Designing a minibinder for a lupin bHLH protein

The starting design is a 68-residue minibinder with two helices, and its target is a bHLH domain-containing protein from Lupinus angustifolius. Nothing here is measured: structures and outcomes alike are computed predictions.

Target sequence: MTSIPIPSPSSSSSSKGNSNTRKRERERCLKMTHMYNHLQATVPGLFPKASREMIVNKTIEYIKELEEKKQKLEELKDSMLQSTTTSTNCSLKLSISTNNVAFFGIQSLHQPGSITLIFKVFFKHQAQILSANVSVNQGILILAITALSHRSDLTQCFVETKKEIMDIK

Starting binder: RRRRRRRRRRRFLEMEIELYQLLKEYLQAILKLIFDDDDDDDAAAAEAESFKERFEEAKEGFEEFAKE

The two are predicted to dock like this:
């Protein structure tokens, strides 16, 4: 049993094949077989006798794994940018939207005046705070800040703001 | 020297991210061919082959870069 070609239209004995429709149908079946072969050769963990349904399900699962691995690498790349400016227990997550607004998720050791210092950085870079959610849990400061940039170089504004906040801690 | 290592490591991550993206797009293009009942299979097949070629080229570049 081959792992790929399940439909075999050539097994029909009723046709001598003088129709262009039958020739095109056979060619389409061969293309389908080749496409499943490509999936099986590319997706790890497929055994040679896997059904077409199993091949598709494993391919969809593998696509999800690839997206997750890509996302983890993007997070690592972003943390490398942070590591050039940070030394300790501060973490910051920045998400920039399409309308001059960005979200800052900040987690650091809570110290007197930390909130004020962080807000001053936003003001310094012309980033207007639209909303701020502040909580302290067991000595850890957690800030969720939505900010609007008044600068024309939006990405640079938010990146500079992030960098200076990381330098406080 | 430290700036050079950081640029190399960042470049390495960017290349690896591209590899995963291209592989994902190649697999999605094949699934589209399998489940799409559209008569324009030549265009879809060309798209899938383009992603495969770009993935293989990116993989070779990544491996050469990693040898440094």
């Amino acid at each position: 049993m081959t792992s790929i070609p399940i439909p075999s239209p050539s097994s029909s004995s009723s046709s001598k094949g003088n129709s262009n429709t039958r020739k095109r149908e056979r060619e389409r079946c061969l293309k389908m077989t080749h496409m499943y072969n490509h999936l099986q050769a590319t997706v790890p963990g497929l055994f040679p006798k896997a059904s077409r349904e199993m091949i598709v399900n494993k391919t969809i699962e593998y696509i999800k794994e690839l997206e997750e691995k890509k996302q983890k690498l993007e997070e690592l790349k972003d943390s490398m940018l942070q590591s050039t400016t940070t030394s300790t227990n501060c973490s910051l997550k920045l998400s920039i939207s399409t309308n001059n607004v960005a979200f800052f998720g900040i987690q650091s050791l809570h110290q007197p005046g930390s909130i004020t210092l962080i807000f001053k950085v936003f003001f310094k870079h012309q980033a207007q705070i639209l909303s701020a959610n502040v909580s302290v849990n067991q000595g850890i400061l957690i800030l969720a800040i939505t900010a609007l940039s008044h600068r024309s170089d939006l990405t640079q504004c938010f990146v500079e703001t992030k960098k200076e906040i990381m330098d406080i801690k | 020297r430290r700036r050079r290592r950081r640029r190399r490591r960042r470049r390495f991550l960017e290349m690896e991210i591209e590899l995963y993206q291209l592989l994902k797009e190649y697999l999605q293009a094949i699934l589209k061919l399998i489940f799409d009942d559209d008569d324009d299979d030549d265009a879809a097949a060309a798209e899938a082959e383009s992603f495969k070629e770009r993935f293989e080229e990116a993989k070779e570049g990544f491996e050469e870069f990693a040898k440094e």

The binder lays its first helix across a helical stretch of the target. At one end, binder Arg10, Leu13 and Ile17 meet the region from target Lys70 to Leu81. In the middle, binder Leu23 and Leu27 rest against target Tyr62, with Ile63 and Leu66 alongside. At the other end, binder Ile30 and Ile34 reach the region from target Met32 to Leu39. Each round mutates the incumbent, the best design so far, and is compared with it.

Round 1. When K24I+L33V+D41F is applied, binding is predicted to strengthen. Binder Lys24 formed a salt bridge with target Glu67 but sat near the like charge of Lys70. Isoleucine gives up both interactions and lies against target Leu66 and Glu67. Binder Val33 keeps the contact with target Met35, while Phe41 on the second helix reaches target Lys31, where aspartate had no steady partner. Less repulsion and more nonpolar contact may both help. All three mutations are carried forward.

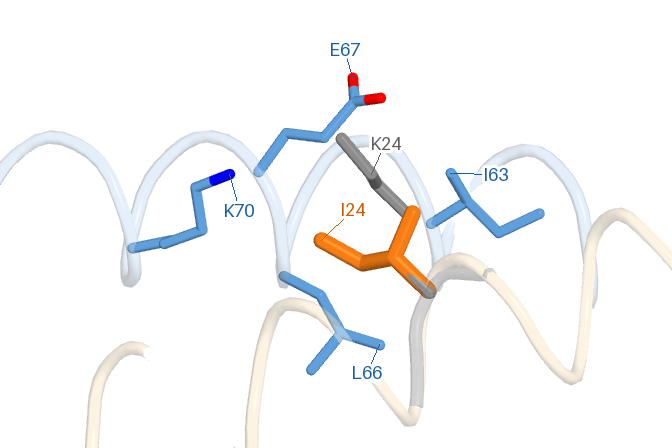
K24I near target Ile63, Leu66, Glu67 and Lys70, with the old side chain gray, the new one orange and target residues blue. The close-ups each come from a single predicted structure, whose polar contacts are dashed; the discussion ignores those that don't recur across predictions.

Round 2. The R6D+E14F+I24A+Y26V variant is a weaker predicted binder than the incumbent. Binder positions 6 and 26 lose hydrogen bonds to target Thr84 and His38, respectively, and Ala24 reaches target Leu66 but no longer Glu67. Binder Phe14 simply takes over glutamate's contact with target Lys77. New contacts from binder Gln28 and Ile30 apparently do not make up for the losses.

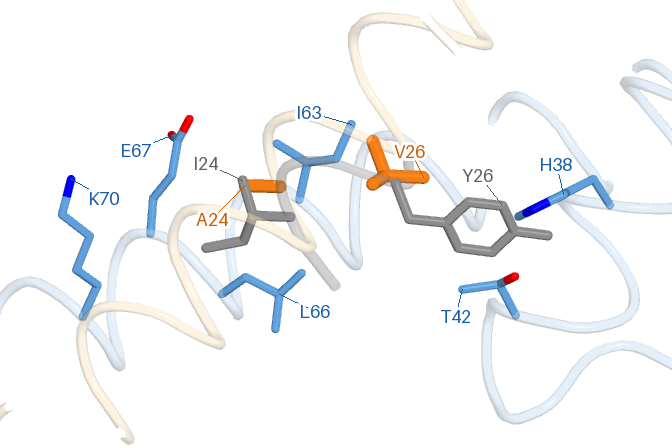
I24A and Y26V with target His38, Thr42, Leu66 and Glu67.

Round 3. In the model, L23A+L27P+L31F+D42W strongly disfavors complex formation. The variant cannot be placed reliably, so only the old contacts offer clues. Binder Leu23, Leu27 and Leu31 together covered target Thr42, Thr59, Tyr62, Ile63 and Leu66, and binder Asp42 paired with target Lys31. Proline is a natural suspect, since it removes a backbone hydrogen bond in mid-helix, but it is not tested alone.

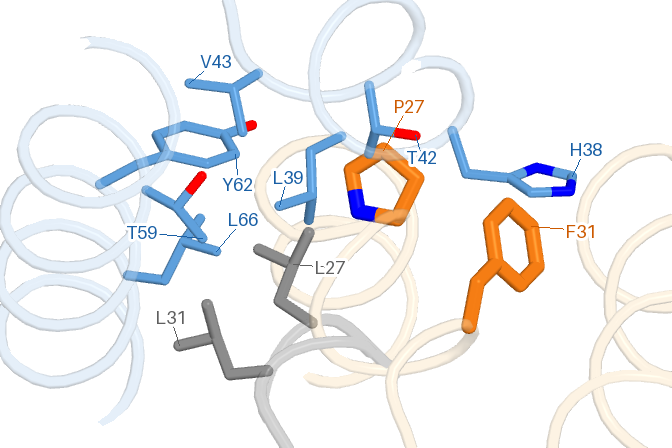
L27P and L31F, overlaid on the earlier design's pose, near target Leu39, Thr42, Thr59 and Tyr62.

Round 4. Set against the incumbent, Y20V+F51K has superior computed binding. Binder Val20 keeps tyrosine's contacts with target Leu66, Lys69 and Lys70 and gives up Leu73, while binder Glu16 gains a salt bridge to target Lys69. The smaller side chain may leave room for that pairing. Binder position 51 has no steady target contact before or after, though an indirect effect is possible. This variant becomes the incumbent.

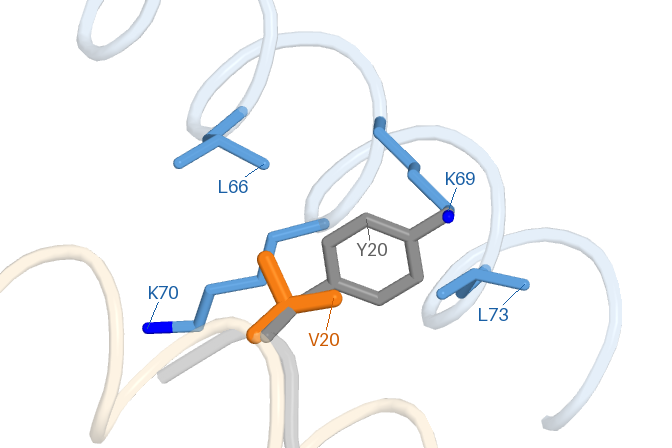
Y20V beside target Leu66, Lys69, Lys70 and Leu73.

Round 5. With L13A+I30L+A48L, predicted binding weakens. Binder Leu13 nestled among target Leu73, Leu76 and Lys77, whereas alanine only grazes Lys77. Binder Leu30 adds a contact with target His38, and binder Leu48 settles against target Met35. Uncovering the target's leucines plausibly costs more than these additions return.

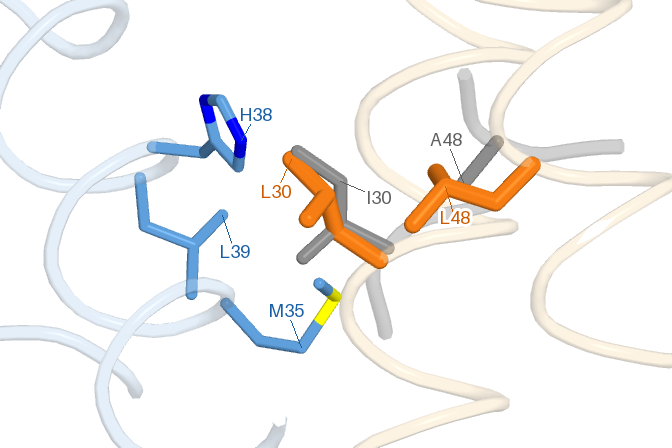
I30L and A48L near target Met35, His38 and Leu39.

Round 6. R6N+R10Y is predicted to be neutral for binding. Binder Tyr10 removes a positive charge near target Lys77 and lies against Lys77 and Met80 instead of Leu81. Binder Asn6 loses arginine's contact with target Thr84. A gain and a loss may cancel, or neither may matter much. The incumbent stays.

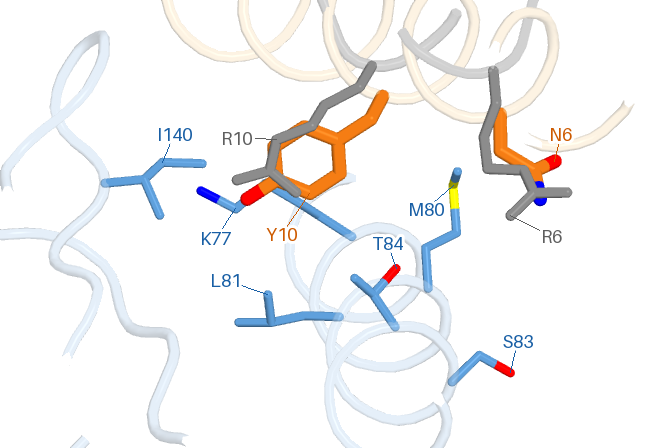
R10Y and R6N near target Lys77, Met80, Leu81 and Thr84.

Round 7. When Y26K+L27Q+F41L is applied, the modelled interaction weakens sharply. Binder Leu27 spanned target Thr42, Thr59, Tyr62 and Ile63, but glutamine retains only Ile63. Binder Lys26 gains a hydrogen bond to target Thr42, while Leu41 keeps target Arg28 and loses Lys31. A polar amide seems a poor substitute for leucine in the middle of this largely nonpolar surface.

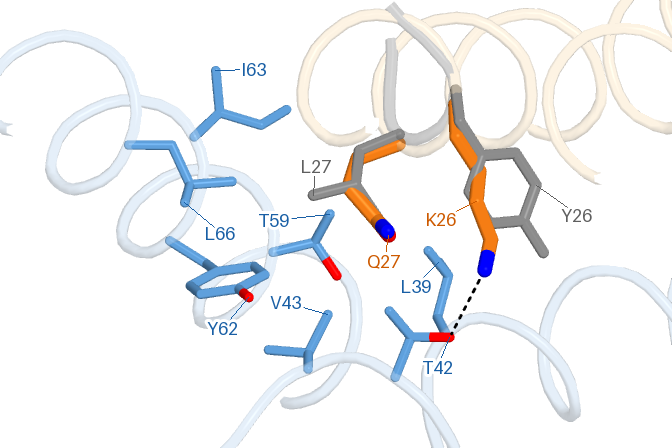
L27Q and Y26K with target Thr42, Thr59, Tyr62 and Ile63.

Round 8. The R6E+R10L+R54Q variant is expected to bind about as well as the incumbent. Binder Leu10 keeps the contact with target Leu81 without repelling Lys77, which now forms a salt bridge with binder Glu14. Binder Glu6 only brushes the region around target Thr84, and position 54 still has no steady contact. The rearrangement brings no clear advantage and is not kept.

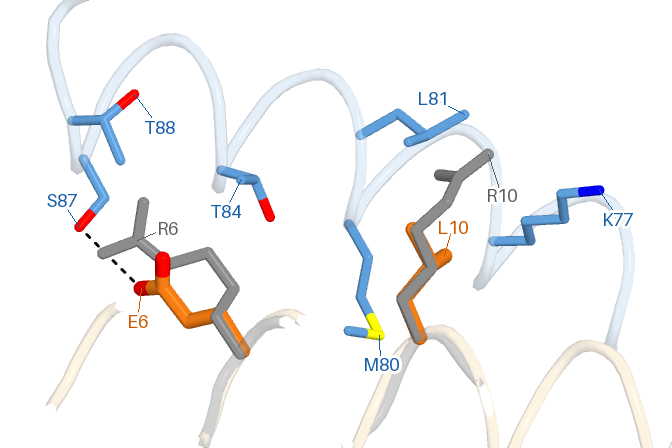
R10L and R6E, with the old binder overlaid on the new pose, near target Lys77, Leu81 and Thr84.

Round 9. Relative to the incumbent, R10E+E16S+L27A+I34A seems to disfavor the modelled complex. Every mutation thins the interface. Binder Glu10 loosens the contact with target Leu81, Ser16 loses the salt bridge to target Lys69, Ala27 holds only target Ile63, and Ala34 largely lets go of target Met32 and Tyr36. With losses along the whole helix, no single one can be blamed.

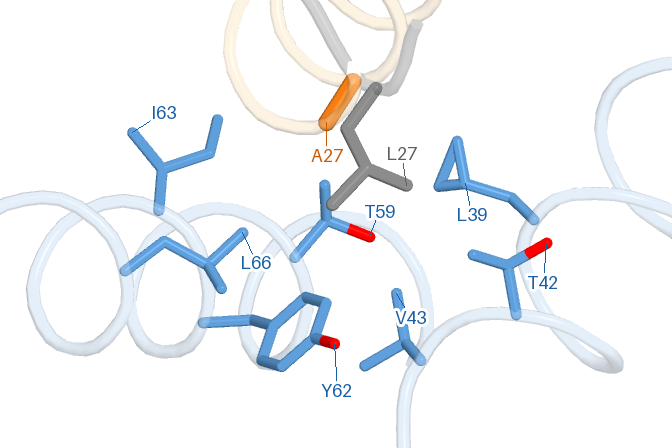
L27A facing target Thr42, Thr59, Tyr62 and Ile63.

Round 10. The computed binding of L23S+I34M+F41Y is inferior to the incumbent's. Binder Met34 extends its reach to target Met35 and Leu39, and Tyr41 keeps target Arg28 and Lys31. However, small, polar Ser23 loses target Tyr62 and scarcely meets Leu66, which may be the main cost. The salt bridge from binder Asp42 to target Lys31 also disappears.

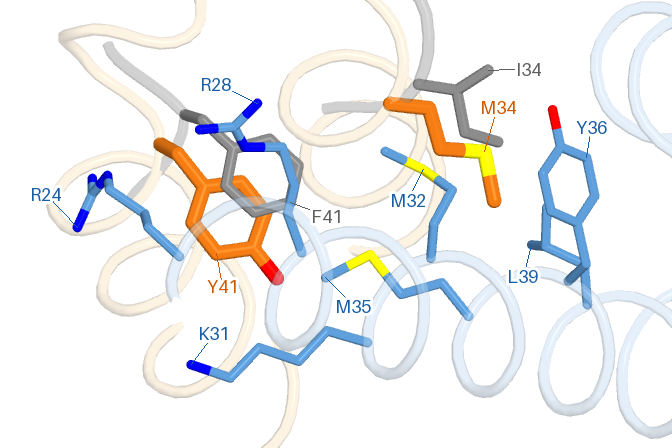
I34M and F41Y near target Arg28, Lys31, Met32, Met35, Tyr36 and Leu39.

Round 11. With R10H+Q21R+I24H+L31F, predicted binding holds steady. Binder Leu31 touched only target Thr59, while phenylalanine also reaches Leu39, Val56, Ile60 and Ile63. Binder His10 meets target Met80 and Leu81, and His24 trades contact with target Leu66 for a hydrogen bond to Glu67. Binder Arg21 loses glutamine's hydrogen bond to target Lys70. These gains and losses may balance, and the incumbent stays.

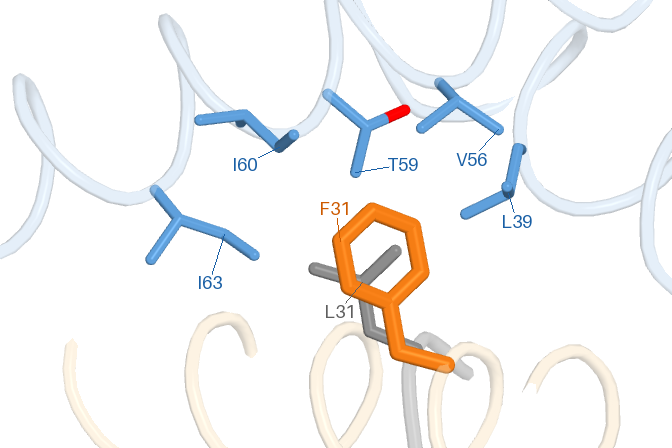
L31F among target Leu39, Val56, Thr59, Ile60 and Ile63.

Round 12. I17L+I30L+A58P is predicted to be highly detrimental to binding. The contacts do little to explain this: binder Leu17 loses target Lys77 but keeps Lys70, Leu73 and Glu74, and binder Leu30 still meets target Met35 and Leu39. Position 58 has no steady target contact, but a proline there could disrupt the binder's second helix and so its fold.

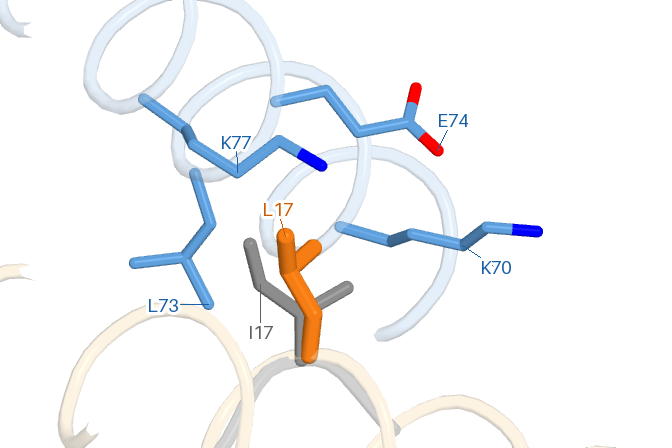
I17L, with the old binder overlaid on the new pose, beside target Lys70, Leu73, Glu74 and Lys77.

Round 13. When R10W+I17Y+F35L+F41M is applied, modelled binding remains about the same. Binder Trp10 spreads over target Lys77, Met80 and Leu81, and Met41 adds target Met32. Meanwhile, binder Tyr17 loses target Glu74 and Lys77, and Leu35 almost loses target Val56. None of this is kept, but it suggests that losing the contact between position 17 and target Lys77 does not by itself explain round 12.

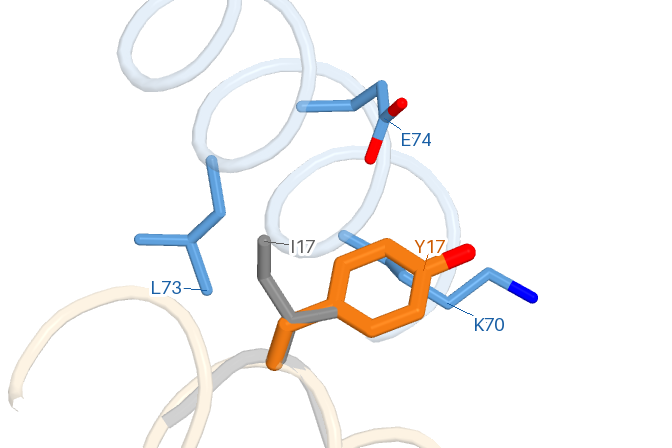
I17Y, with the old binder overlaid on the new pose, near target Lys70, Leu73 and Glu74.

Round 14. The V20D+L31F variant is predicted to be equivalent to the incumbent. Binder Asp20 exchanges contact with target Leu66 for a salt bridge to Lys69, a reasonable match for an acid beside lysines. Binder Phe31 again spreads out, reaching target Leu39, Val56, Thr59 and Ile60. As in round 11, the broader contact comes with no net gain, and the incumbent stays.

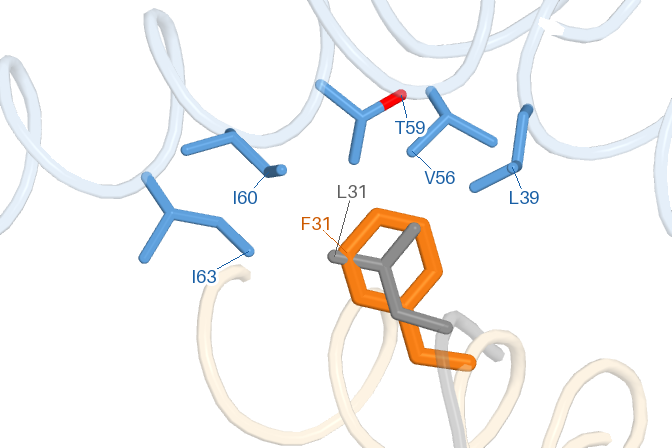
L31F with target Leu39, Val56, Thr59 and Ile60.

Round 15. E14K+V20A+L31M seems to leave predicted complex formation unaffected. Binder Lys14 loses glutamate's faint contact with target Lys77, Ala20 retains only target Lys70, and Met31 adds target Ile60 to Thr59. The variant is not adopted, though it suggests that binder positions 20 and 31 have some latitude.

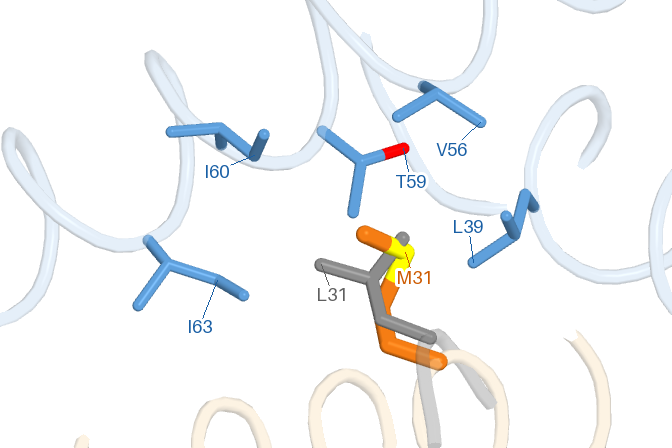
L31M near target Leu39, Val56, Thr59, Ile60 and Ile63.

Round 16. The computed binding of R10F+Y26F+K32R+K52R is superior to the incumbent's. Binder Phe10 replaces the repulsion from target Lys77 with a ring lying across Lys77, Met80 and Leu81. Binder Phe26 settles against target His38 and Thr42, which tyrosine only skimmed. Binder Arg52 keeps target His38, position 32 still has no steady contact, and binder Ile30, Phe41 and Glu49 each gain one. Tryptophan made similar contacts at position 10 in a neutral round, so Phe10 cannot simply take the credit. All four mutations enter the incumbent.

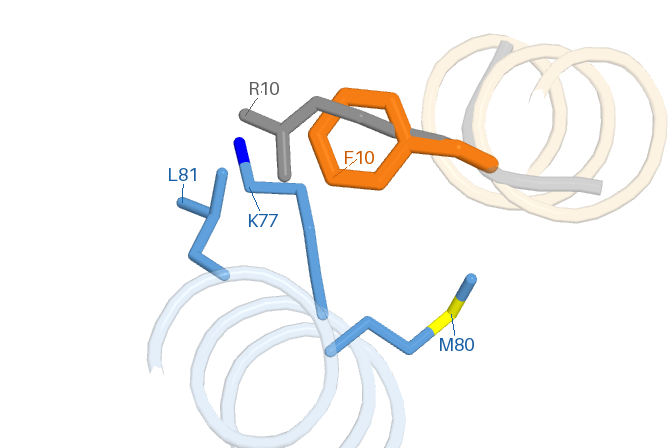
R10F against target Lys77, Met80 and Leu81.

Round 17. With L13R+V20I+L27F, predicted binding weakens. The binder shifts: Arg13 leaves target Leu73, Leu76 and Lys77 for a salt bridge with target Glu25, and Ile20 moves to target Met35 and Tyr36. Binder Phe27 touches a broader surface than leucine did, but binder Glu16, Leu23 and Phe26 all lose contacts. A charge facing the target's leucines, or extra bulk at the center, could drive the move.

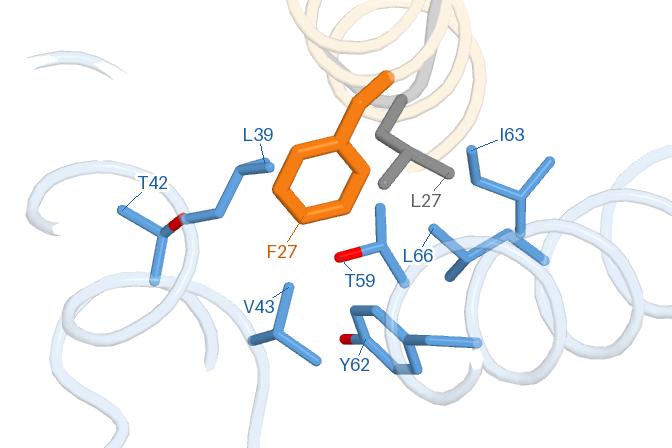
L27F, with the old binder overlaid on the new pose, near target Leu39, Thr42, Val43, Tyr62, Ile63 and Leu66.

Round 18. L13V+E64D is predicted to be neutral for binding. Binder Val13 preserves leucine's contacts with target Leu73, Leu76 and Lys77, while position 64 has no steady target contact in either form. Valine appears large enough to cover a patch that alanine could not. The incumbent stays.

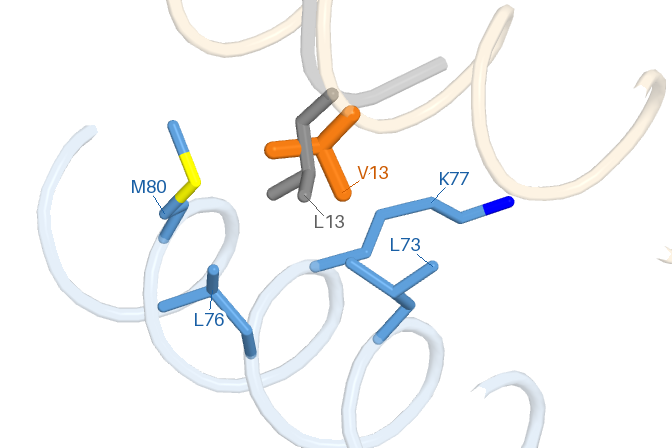
L13V beside target Leu73, Leu76, Lys77 and Met80.

Round 19. When F26A+L27D+I30R+E49K is applied, binding is expected to weaken. Binder Ala26 loses target His38 and Thr42, Asp27 retains only target Ile63, and Lys49 loses both target Met35 and a hydrogen bond to His38. Binder Arg30 keeps isoleucine's partners and forms its own hydrogen bond to target His38. That is probably poor compensation for removing nonpolar cover and placing charges against a water-shunning surface.

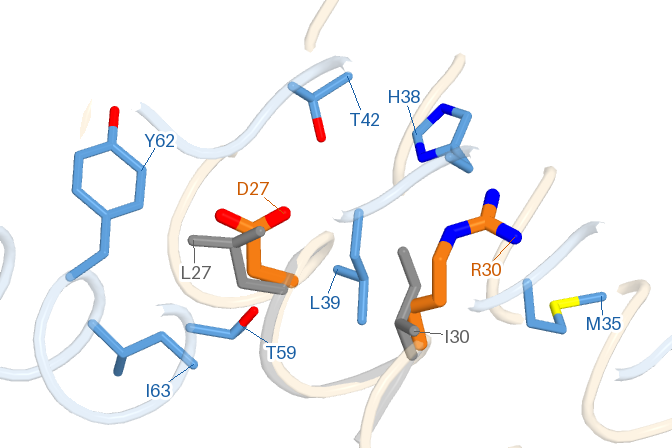
L27D and I30R with target Met35, His38, Leu39, Thr42, Tyr62 and Ile63.

The best design overall comes from round 16 and carries R10F+Y20V+K24I+Y26F+K32R+L33V+D41F+F51K+K52R. It is predicted to bind far better than the starting design, and its interface is modelled with confidence.

Final binder: RRRRRRRRRFRFLEMEIELVQLLIEFLQAILRVIFDDDDDFDAAAAEAESKRERFEEAKEGFEEFAKE

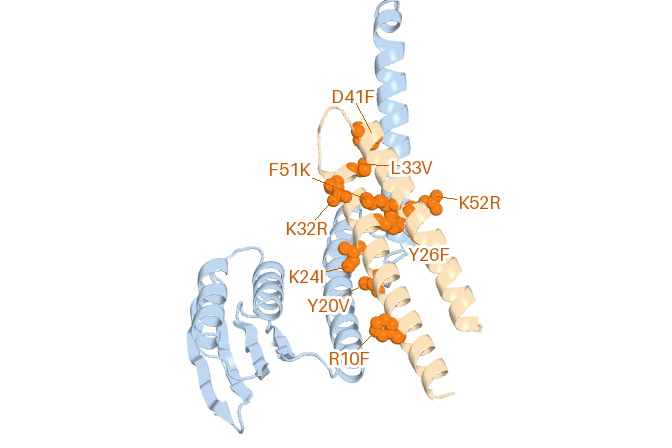
The whole final complex, with the target pale blue, the binder pale orange and the side chains that differ from the start as orange spheres.

For this target, the predictions favor a continuous nonpolar face along the binder's first helix, although mutations always came in groups and individual roles are inferred. At the center, they favor binder Leu23 and Leu27 against target Tyr62 and its neighbors. Every variant that replaced either leucine fared worse. Toward one end, they favor leucine or valine at binder position 13 and Ile17 over target Leu73, with Phe10 across target Lys77, Met80 and Leu81. Toward the other, they favor binder Phe26, Ile30 and Ile34 over the stretch from target Met32 to Thr42, with Phe41 reaching in from the second helix.

Along the edges, the favored design has compact Val20, uncharged Ile24, and salt bridges from binder Glu16 and Asp42 to target Lys69 and Lys31, respectively. Binder positions 20 and 31 accept several side chains, but extra bulk at 31 brings no evident benefit. The predictions argue against proline within either helix, against alanine or polar residues at binder positions 13, 23 and 27, and against gaining peripheral contacts at the expense of that central nonpolar face.